# Nanobody variants against a bacterial toxin

The target is a bacterial toxin: MIFDWNNEKNMMLKRNRNISFEQIIVAIEQDGLLDILENPNKEKYANQLLLLVKIDRYVYVVPCVLENNICFLKTIFPSRKYTAKYLDWEGEENE

The starting nanobody, numbered sequentially along its chain: AVQLQASGGGFVQPGGSLRLSCAASGFTFRFYTIGWFRQAPGKEREFVSAIRLMTGKWYYADSVKGRFTISRDNSKNTVYLQMNSLRAEDTATYYCARLRLGEIGGLEDPEGYDVWGQGTQVTVSS

Computed backbone of the complex, before any changes:
Amino acid sequence: MIFDWNNEKNMMLKRNRNISFEQIIVAIEQDGLLDILENPNKEKYANQLLLLVKIDRYVYVVPCVLENNICFLKTIFPSRKYTAKYLDWEGEENE
Amino acid sequence: AVQLQASGGGFVQPGGSLRLSCAASGFTFRFYTIGWFRQAPGKEREFVSAIRLMTGKWYYADSVKGRFTISRDNSKNTVYLQMNSLRAEDTATYYCARLRLGEIGGLEDPEGYDVWGQGTQVTVSS
Repeated sequence: MIFDWNNEKNMMLKRNRNISFEQIIVAIEQDGLLDILENPNKEKYANQLLLLVKIDRYVYVVPCVLENNICFLKTIFPSRKYTAKYLDWEGEENE
Repeated sequence: AVQLQASGGGFVQPGGSLRLSCAASGFTFRFYTIGWFRQAPGKEREFVSAIRLMTGKWYYADSVKGRFTISRDNSKNTVYLQMNSLRAEDTATYYCARLRLGEIGGLEDPEGYDVWGQGTQVTVSS
């Protein structure tokens, strides 16, 4: 599997959200890929999937598309909903 | 059309080996999990093994652990099940199936799978 992304977007993520696509790749390699979902907006983003990736105590959502054996990562955002669902109920979640 | 085709079954003596194949077409293979199930006459479908195609992470039922090996070749859109040390109780029709996205927590439940291949018969007898 080859992962790719927009470099300017990655720099913005590093600056503004303290997260990077490189961290996502490392997490996937370390058994951090929890699940893969269809994008709920199937009409506009029919070929876009959501990778649910654990980093530390949080689940990050990584929208992506697969094209010509390249998985193109679009962005990264944390999710309180999926953190609760996949890691534990909110009563056991650490900061 | 989304399709899965299981093949490679046959007759074998106890202690023997077989290799099953599950060829896939019509969907983005690498994003899915493929599972193997088996069904003996008069019994319910039983989970055997599964593999997450993006990462290669694998899962086995306790009854086959150490004897069966699941693998994939993403370039050929194919999953394999190597079955070693076969026993009479492994006799069944074997099916491969595609897990719905978002259903990894229920990967042993046949109801989580939305595409089923035709079965291939495995018979273990002296």

Every structure and outcome here reflects a computational prediction of the interface, and none is a laboratory measurement.

## 1. Position 102

Changing the nanobody's glycine 102 to tryptophan, in CDR3, brings a large predicted loss. Gly102 forms a backbone-to-backbone hydrogen bond with toxin Ile36, whereas the mutant cannot be placed reliably on the toxin. A bulky ring may keep the backbones apart. The starting design remains the parent sequence.

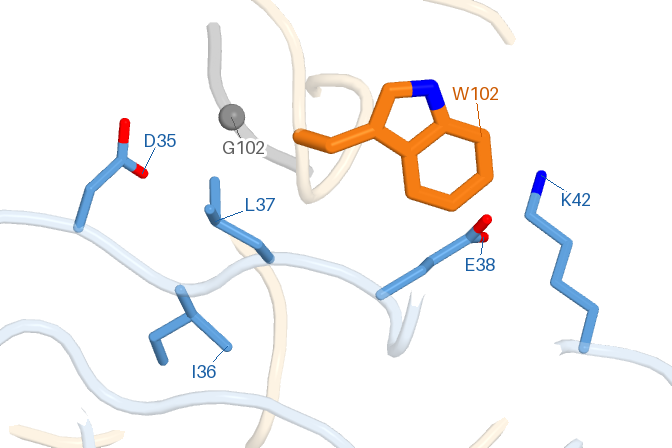
Glycine 102 (gray) to tryptophan (orange), overlaid on the parent's pose, with toxin Asp35, Ile36, Leu37 and Glu38 in blue. The close-ups each come from a single predicted structure, whose polar contacts are dashed; the text follows the consensus of the predictions, so the two can differ.

## 2. Position 30

In CDR1, arginine 30 to leucine is expected to help. Both side chains rest against toxin Met1, but leucine plausibly suits that nonpolar neighbor better than a long, charged arginine does. This mutant becomes the parent sequence.

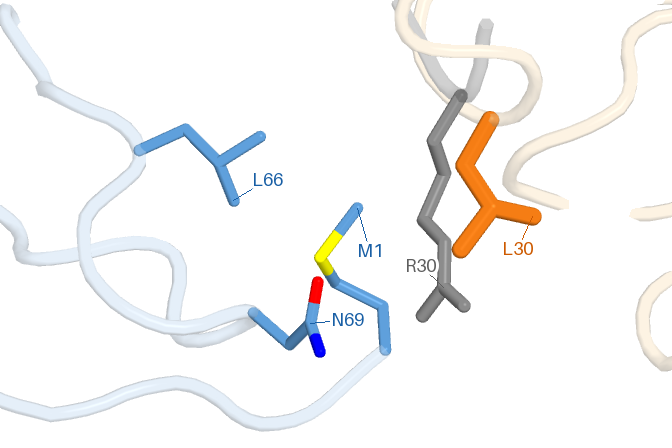
Arginine 30 to leucine, beside toxin Met1, Leu66 and Asn69.

## 3. Position 104

For isoleucine 104 to leucine, in CDR3, the predicted effect is negative. Ile104 sits against toxin Asp35, while leucine only grazes Asp35 and Leu34. Nanobody Leu101 also loses toxin Glu38, so moving the side chain's branch point may unsettle the loop. Ile104 stays.

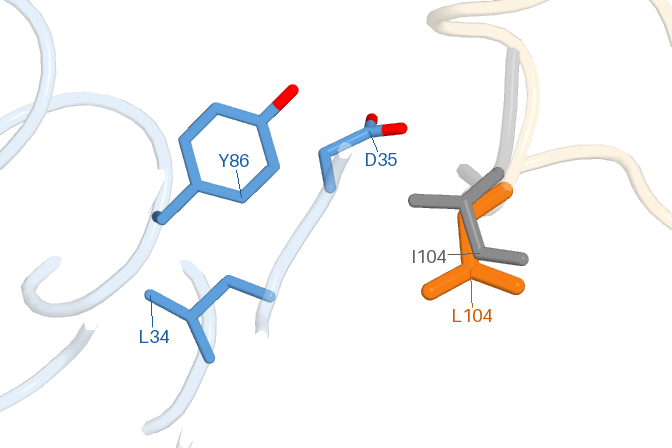
Isoleucine 104 to leucine, with toxin Leu34, Asp35 and Tyr86.

## 4. Position 31

Phenylalanine 31 to alanine, in CDR1, gives a large predicted gain. The ring contacts toxin Leu49 and Leu66, and alanine keeps only Leu49. The contacts alone do not explain the gain, though the ring may crowd this part of the interface. Ala31 joins Leu30 in the parent sequence.

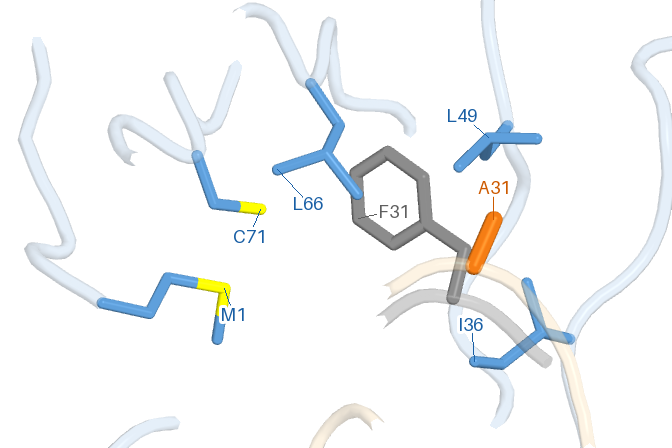
Phenylalanine 31 to alanine, near toxin Ile36, Leu49 and Leu66.

## 5. Positions 31 and 54

Pairing alanine 31 to isoleucine with methionine 54 to tyrosine yields a mutant far inferior by the score. Ile31 still meets toxin Leu49. In CDR2, Met54 touches toxin Met1, Ile36 and Leu51, and tyrosine trades Ile36 and Leu51 for Phe3 and Ile28. Nanobody Arg52 and Lys57 also lose their packing against toxin Leu33 and Asp31, respectively.

Crowding at 31 or a hydroxyl in nonpolar surroundings at 54 could be responsible, but the effects cannot be separated. Neither replacement is kept.

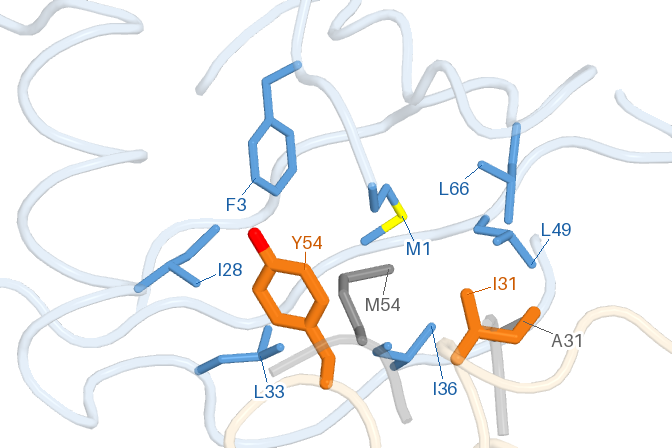
Alanine 31 to isoleucine and methionine 54 to tyrosine, among toxin Met1, Phe3, Ile28, Ile36 and Leu49.

## 6. Position 101

With leucine 101 to glycine, in CDR3, the nanobody is predicted to bind much more weakly. Leu101 lies along a toxin strand at Ile36, Leu37 and Glu38, which glycine can only skim. New hydrogen bonds appear, including nanobody Tyr32 to toxin Glu38, but the backbone bond from nanobody Gly102 to toxin Ile36 disappears. Leucine probably holds the loop in position, and it is retained.

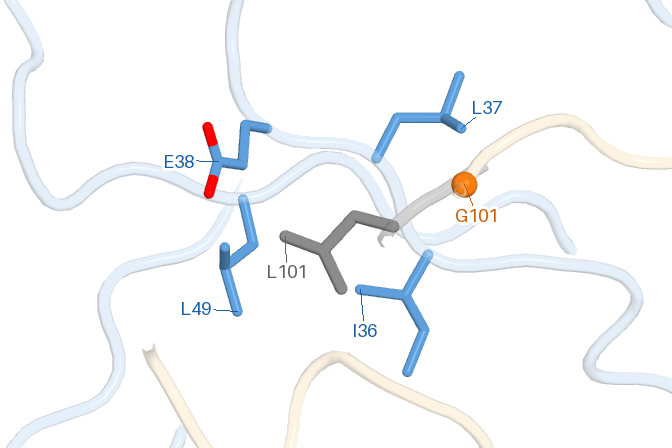
Leucine 101 to glycine, facing toxin Ile36, Leu37 and Glu38.

## 7. Position 102

Glycine 102 to arginine is expected to hurt. The backbone bond to toxin Ile36 is lost, and arginine merely brushes Leu37 and Glu38. Nanobody Glu103 gains a salt bridge to toxin Lys85 and a hydrogen bond to toxin Tyr82, apparently without compensating. Taken with the tryptophan mutant, this suggests that the close backbone approach needs glycine's small size or flexibility. Gly102 stays.

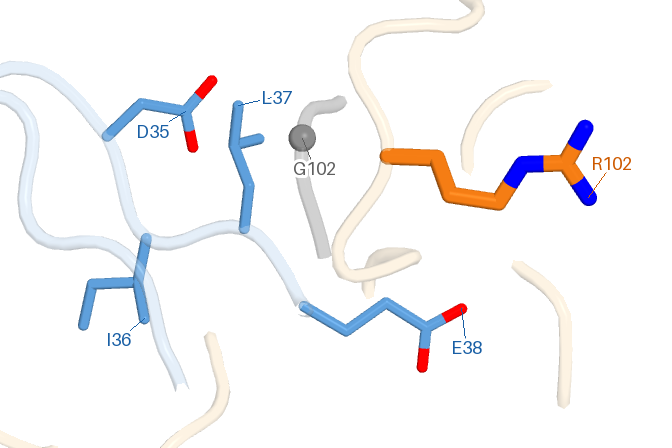
Glycine 102 to arginine, alongside toxin Asp35 through Glu38.

## 8. Positions 54 and 105

Together, methionine 54 to phenylalanine and glycine 105 to proline have a positive predicted effect. Phe54 keeps methionine's contacts with toxin Met1, Ile36 and Leu51 and adds Phe3, Leu33, Leu66 and Cys71. In CDR3, Pro105 meets Tyr86 on a toxin helix, where glycine has no lasting partner. The backbones of nanobody Gly102 and Ile104 gain hydrogen bonds to toxin Asp35, although nanobody Arg52 loses its bond to toxin Leu34.

The ring may fill a hydrophobic patch while proline stiffens the loop, but this mutant cannot apportion the credit. Both replacements enter the parent sequence.

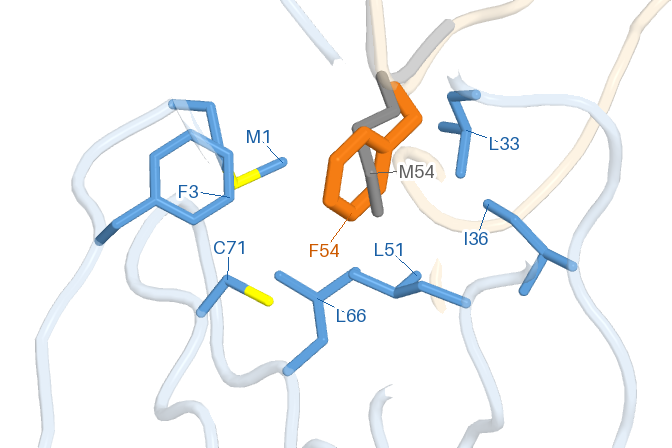
Methionine 54 to phenylalanine, among toxin Met1, Phe3, Leu33, Ile36, Leu51, Leu66 and Cys71.

## 9. Positions 54 and 57

Phenylalanine 54 to valine, combined with lysine 57 to threonine, produces a large predicted loss. Valine reaches only toxin Met1, Leu33 and Ile36. Threonine, short and neutral, gives up lysine's salt bridge with toxin Asp31. Either change in CDR2 could matter, and neither is carried forward.

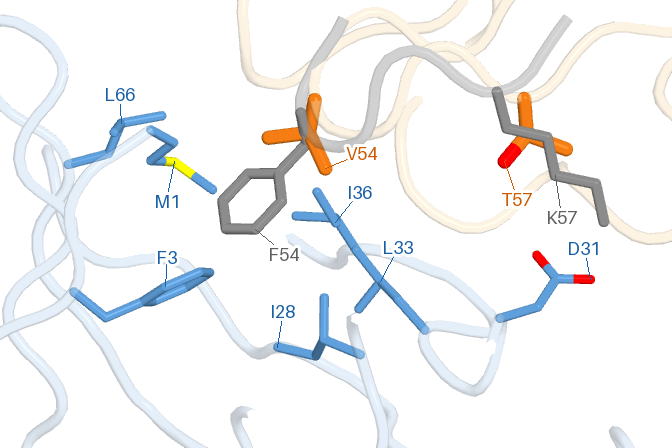
Phenylalanine 54 to valine and lysine 57 to threonine, with toxin Met1, Asp31, Leu33 and Ile36.

## 10. Position 101

Leucine 101 to tryptophan is expected to hurt greatly. Tryptophan leaves toxin Leu37 and Glu38, settling against Leu33, Asp35 and Ile36 and hydrogen bonding to the Leu33 backbone. The nanobody shifts, and its Leu30 loses toxin Met1 and Asn69. The ring seems too large for leucine's place, so the parent sequence stands.

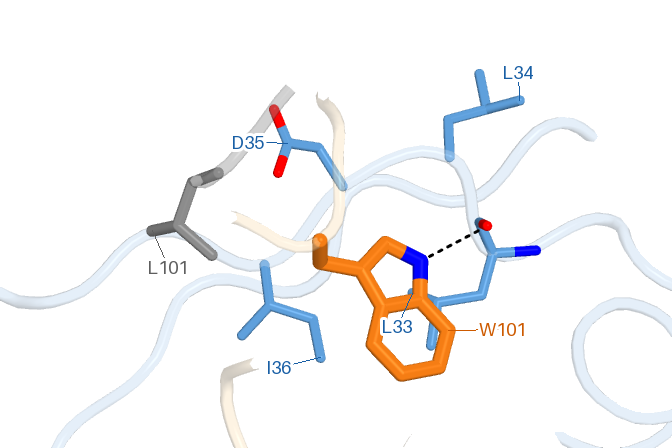
Leucine 101 to tryptophan, with the parent overlaid on the new pose, by toxin Leu33 through Ile36.

## 11. Position 54

On its own, phenylalanine 54 to leucine is inferior by the score. Leucine keeps toxin Met1, Ile36 and Leu66 but loses Phe3, Leu33, Leu51 and Cys71. Since both side chains are hydrophobic, this isolated replacement suggests that the ring's breadth matters. Phe54 is kept.

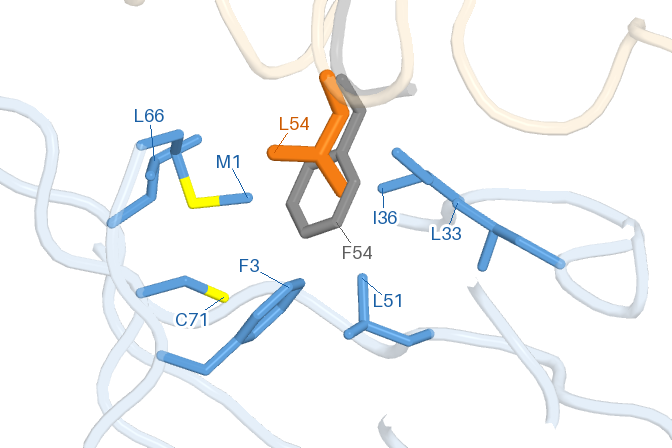
Phenylalanine 54 to leucine, near toxin Met1, Phe3, Ile36, Leu51 and Leu66.

## 12. Position 101

The predicted effect of leucine 101 to valine is strongly negative. Leucine's packing along toxin Ile36 to Glu38 gives way to faint contact with Asp35 to Leu37. Nanobody Thr28 and Leu30 also lose their previous partners. Valine is nonpolar too, but probably too short to span this stretch. Leu101 remains.

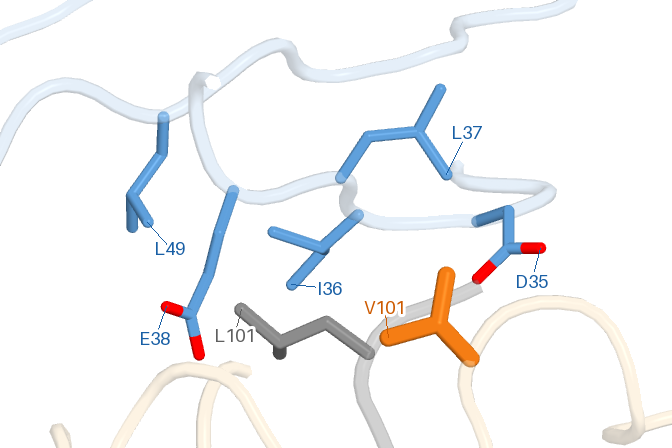
Leucine 101 to valine, opposite toxin Asp35 through Glu38.

## 13. Positions 54 and 103

A mutant carrying phenylalanine 54 to leucine and glutamate 103 to asparagine is predicted to bind more weakly. Leu54 retains only toxin Met1 and Ile36, while either residue at 103 hardly reaches toxin Asp35. Leu54 alone gives a similar outcome, so it is the likelier cause, and Asn103 offers no evident rescue. Both are set aside.

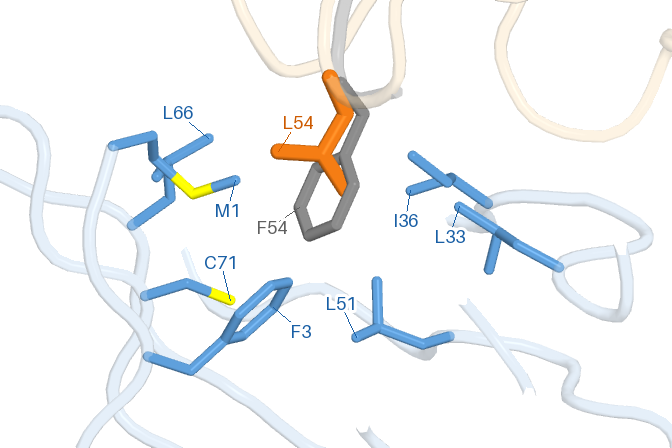
Phenylalanine 54 to leucine, with toxin Met1, Phe3, Leu33 and Ile36.

## 14. Position 31

Alanine 31 to methionine brings a predicted loss. Alanine lightly touches toxin Ile36, Leu49 and Leu66, whereas methionine presses against Asn47 and Leu49. Meanwhile, nanobody Thr28 and Phe54 both lose toxin Leu66. A larger residue here may make contacts at its neighbors' expense, consistent with alanine's advantage over phenylalanine. Ala31 stays.

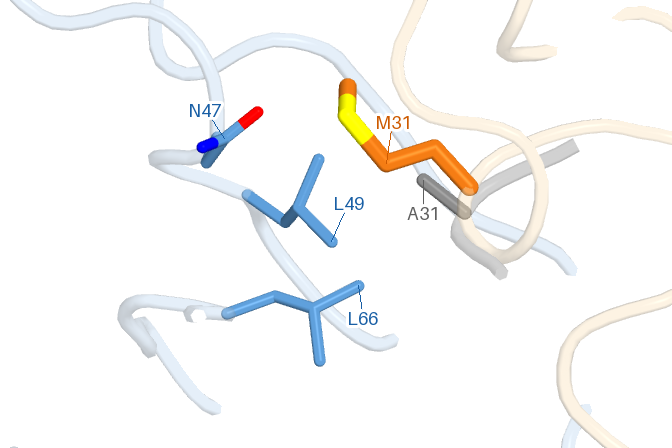
Alanine 31 to methionine, beside toxin Asn47, Leu49 and Leu66.

## 15. Position 28

Threonine 28 to valine, in CDR1, is about neutral by the score. Valine has a similar shape, keeps toxin Leu66 and adds Asn47. Neither threonine's hydroxyl nor the added contact seems to matter much. The parent sequence keeps Thr28.

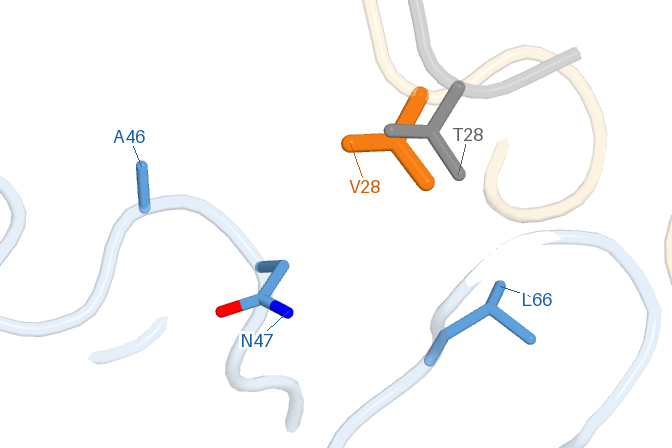
Threonine 28 to valine, near toxin Ala46, Asn47 and Leu66.

## 16. Positions 31 and 105

Alanine 31 to isoleucine plus proline 105 to tyrosine is expected to hurt. Ile31 engages toxin Ile36, Glu38 and Leu49, but nanobody Thr28 and Phe54 again lose toxin Leu66. Tyr105 lacks proline's contact with toxin Tyr86 and finds no stable alternative, although nanobody Ile104 now reaches that tyrosine. Crowding at 31 fits the earlier mutants, but losing proline may also contribute. Neither replacement is adopted.

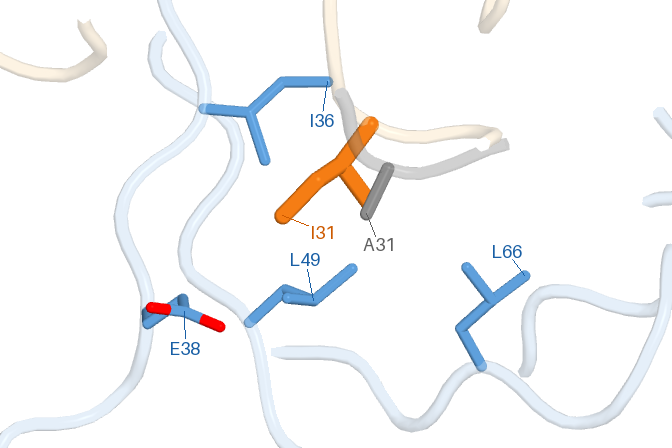
Alanine 31 to isoleucine, among toxin Ile36, Glu38, Leu49 and Leu66.

## 17. Position 104

In the current parent sequence, isoleucine 104 to leucine leaves the prediction essentially unchanged. Packing against toxin Asp35 is lost, but the backbone hydrogen bond to it survives. That bond is absent in mutant 3, which may explain why the same replacement is unfavorable there. Ile104 is retained.

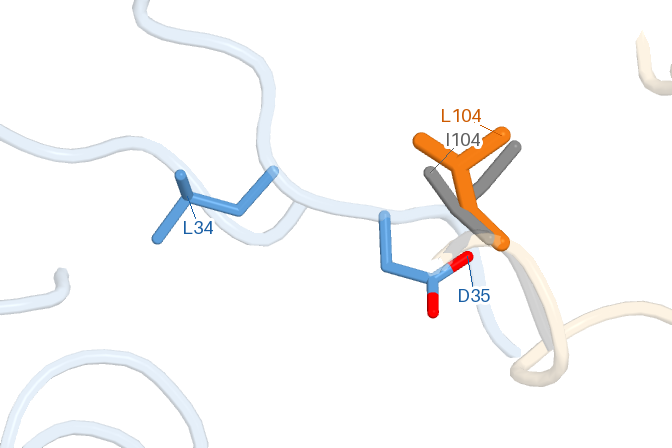
Isoleucine 104 to leucine, next to toxin Leu34 and Asp35.

## 18. Position 101

Leucine 101 to glycine, now alongside Phe54 and Pro105, again gives a large predicted loss. Packing along the toxin strand dwindles to glancing contact with Asp35 and Leu37, and nanobody Arg52 loses its hydrogen bond to toxin Leu33. The interface apparently still depends on leucine, so the parent sequence is unchanged.

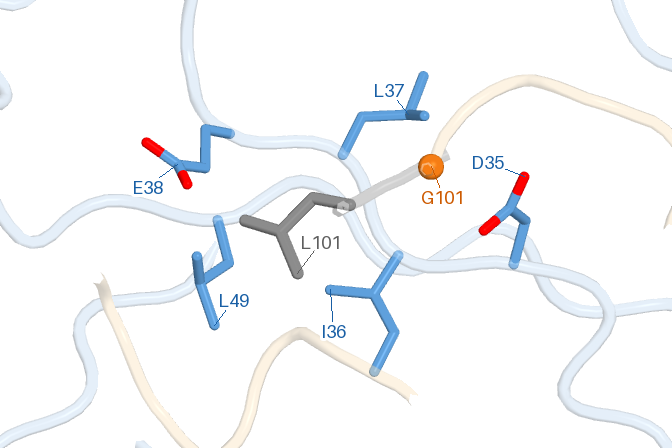
Leucine 101 to glycine, with toxin Asp35 through Glu38 and Leu49.

## What the predictions favor

The best design carries arginine 30 to leucine, phenylalanine 31 to alanine, methionine 54 to phenylalanine and glycine 105 to proline. It is far superior to the start by the score, and its interface is predicted with confidence.

Its sequence: AVQLQASGGGFVQPGGSLRLSCAASGFTFLAYTIGWFRQAPGKEREFVSAIRLFTGKWYYADSVKGRFTISRDNSKNTVYLQMNSLRAEDTATYYCARLRLGEIPGLEDPEGYDVWGQGTQVTVSS

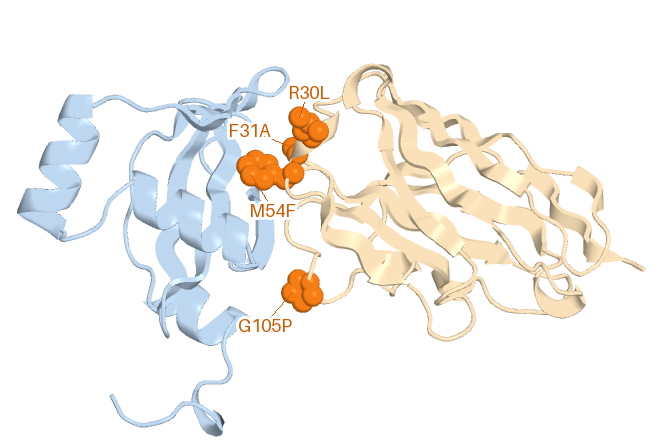
The final complex, with the toxin pale blue, the nanobody pale orange and side chains that differ from the start as orange spheres.

The predictions favor a binder built around well-fitted nonpolar side chains at 54 and 101. Phenylalanine at 54 covers the toxin's hydrophobic patch around Phe3, Ile36 and Leu51 more fully than leucine. Leucine at 101 fits the toxin strand from Ile36 to Glu38, where glycine, valine and tryptophan all fare much worse. Beside it, glycine at 102 allows backbone hydrogen bonds to toxin Asp35 and Ile36.

Around this core, the predictions prefer a nonpolar leucine at 30 and a small alanine at 31. Nanobody Lys57, paired with toxin Asp31, and nanobody Pro105, against toxin Tyr86, are reasonable to keep, although neither is tested alone. Position 28 tolerates valine, while tolerance for leucine at 104 depends on the surrounding sequence. The predictions disfavor bulk at 31 or 102, a smaller side chain at 54, and new contacts that come at the cost of the fit along the toxin strand.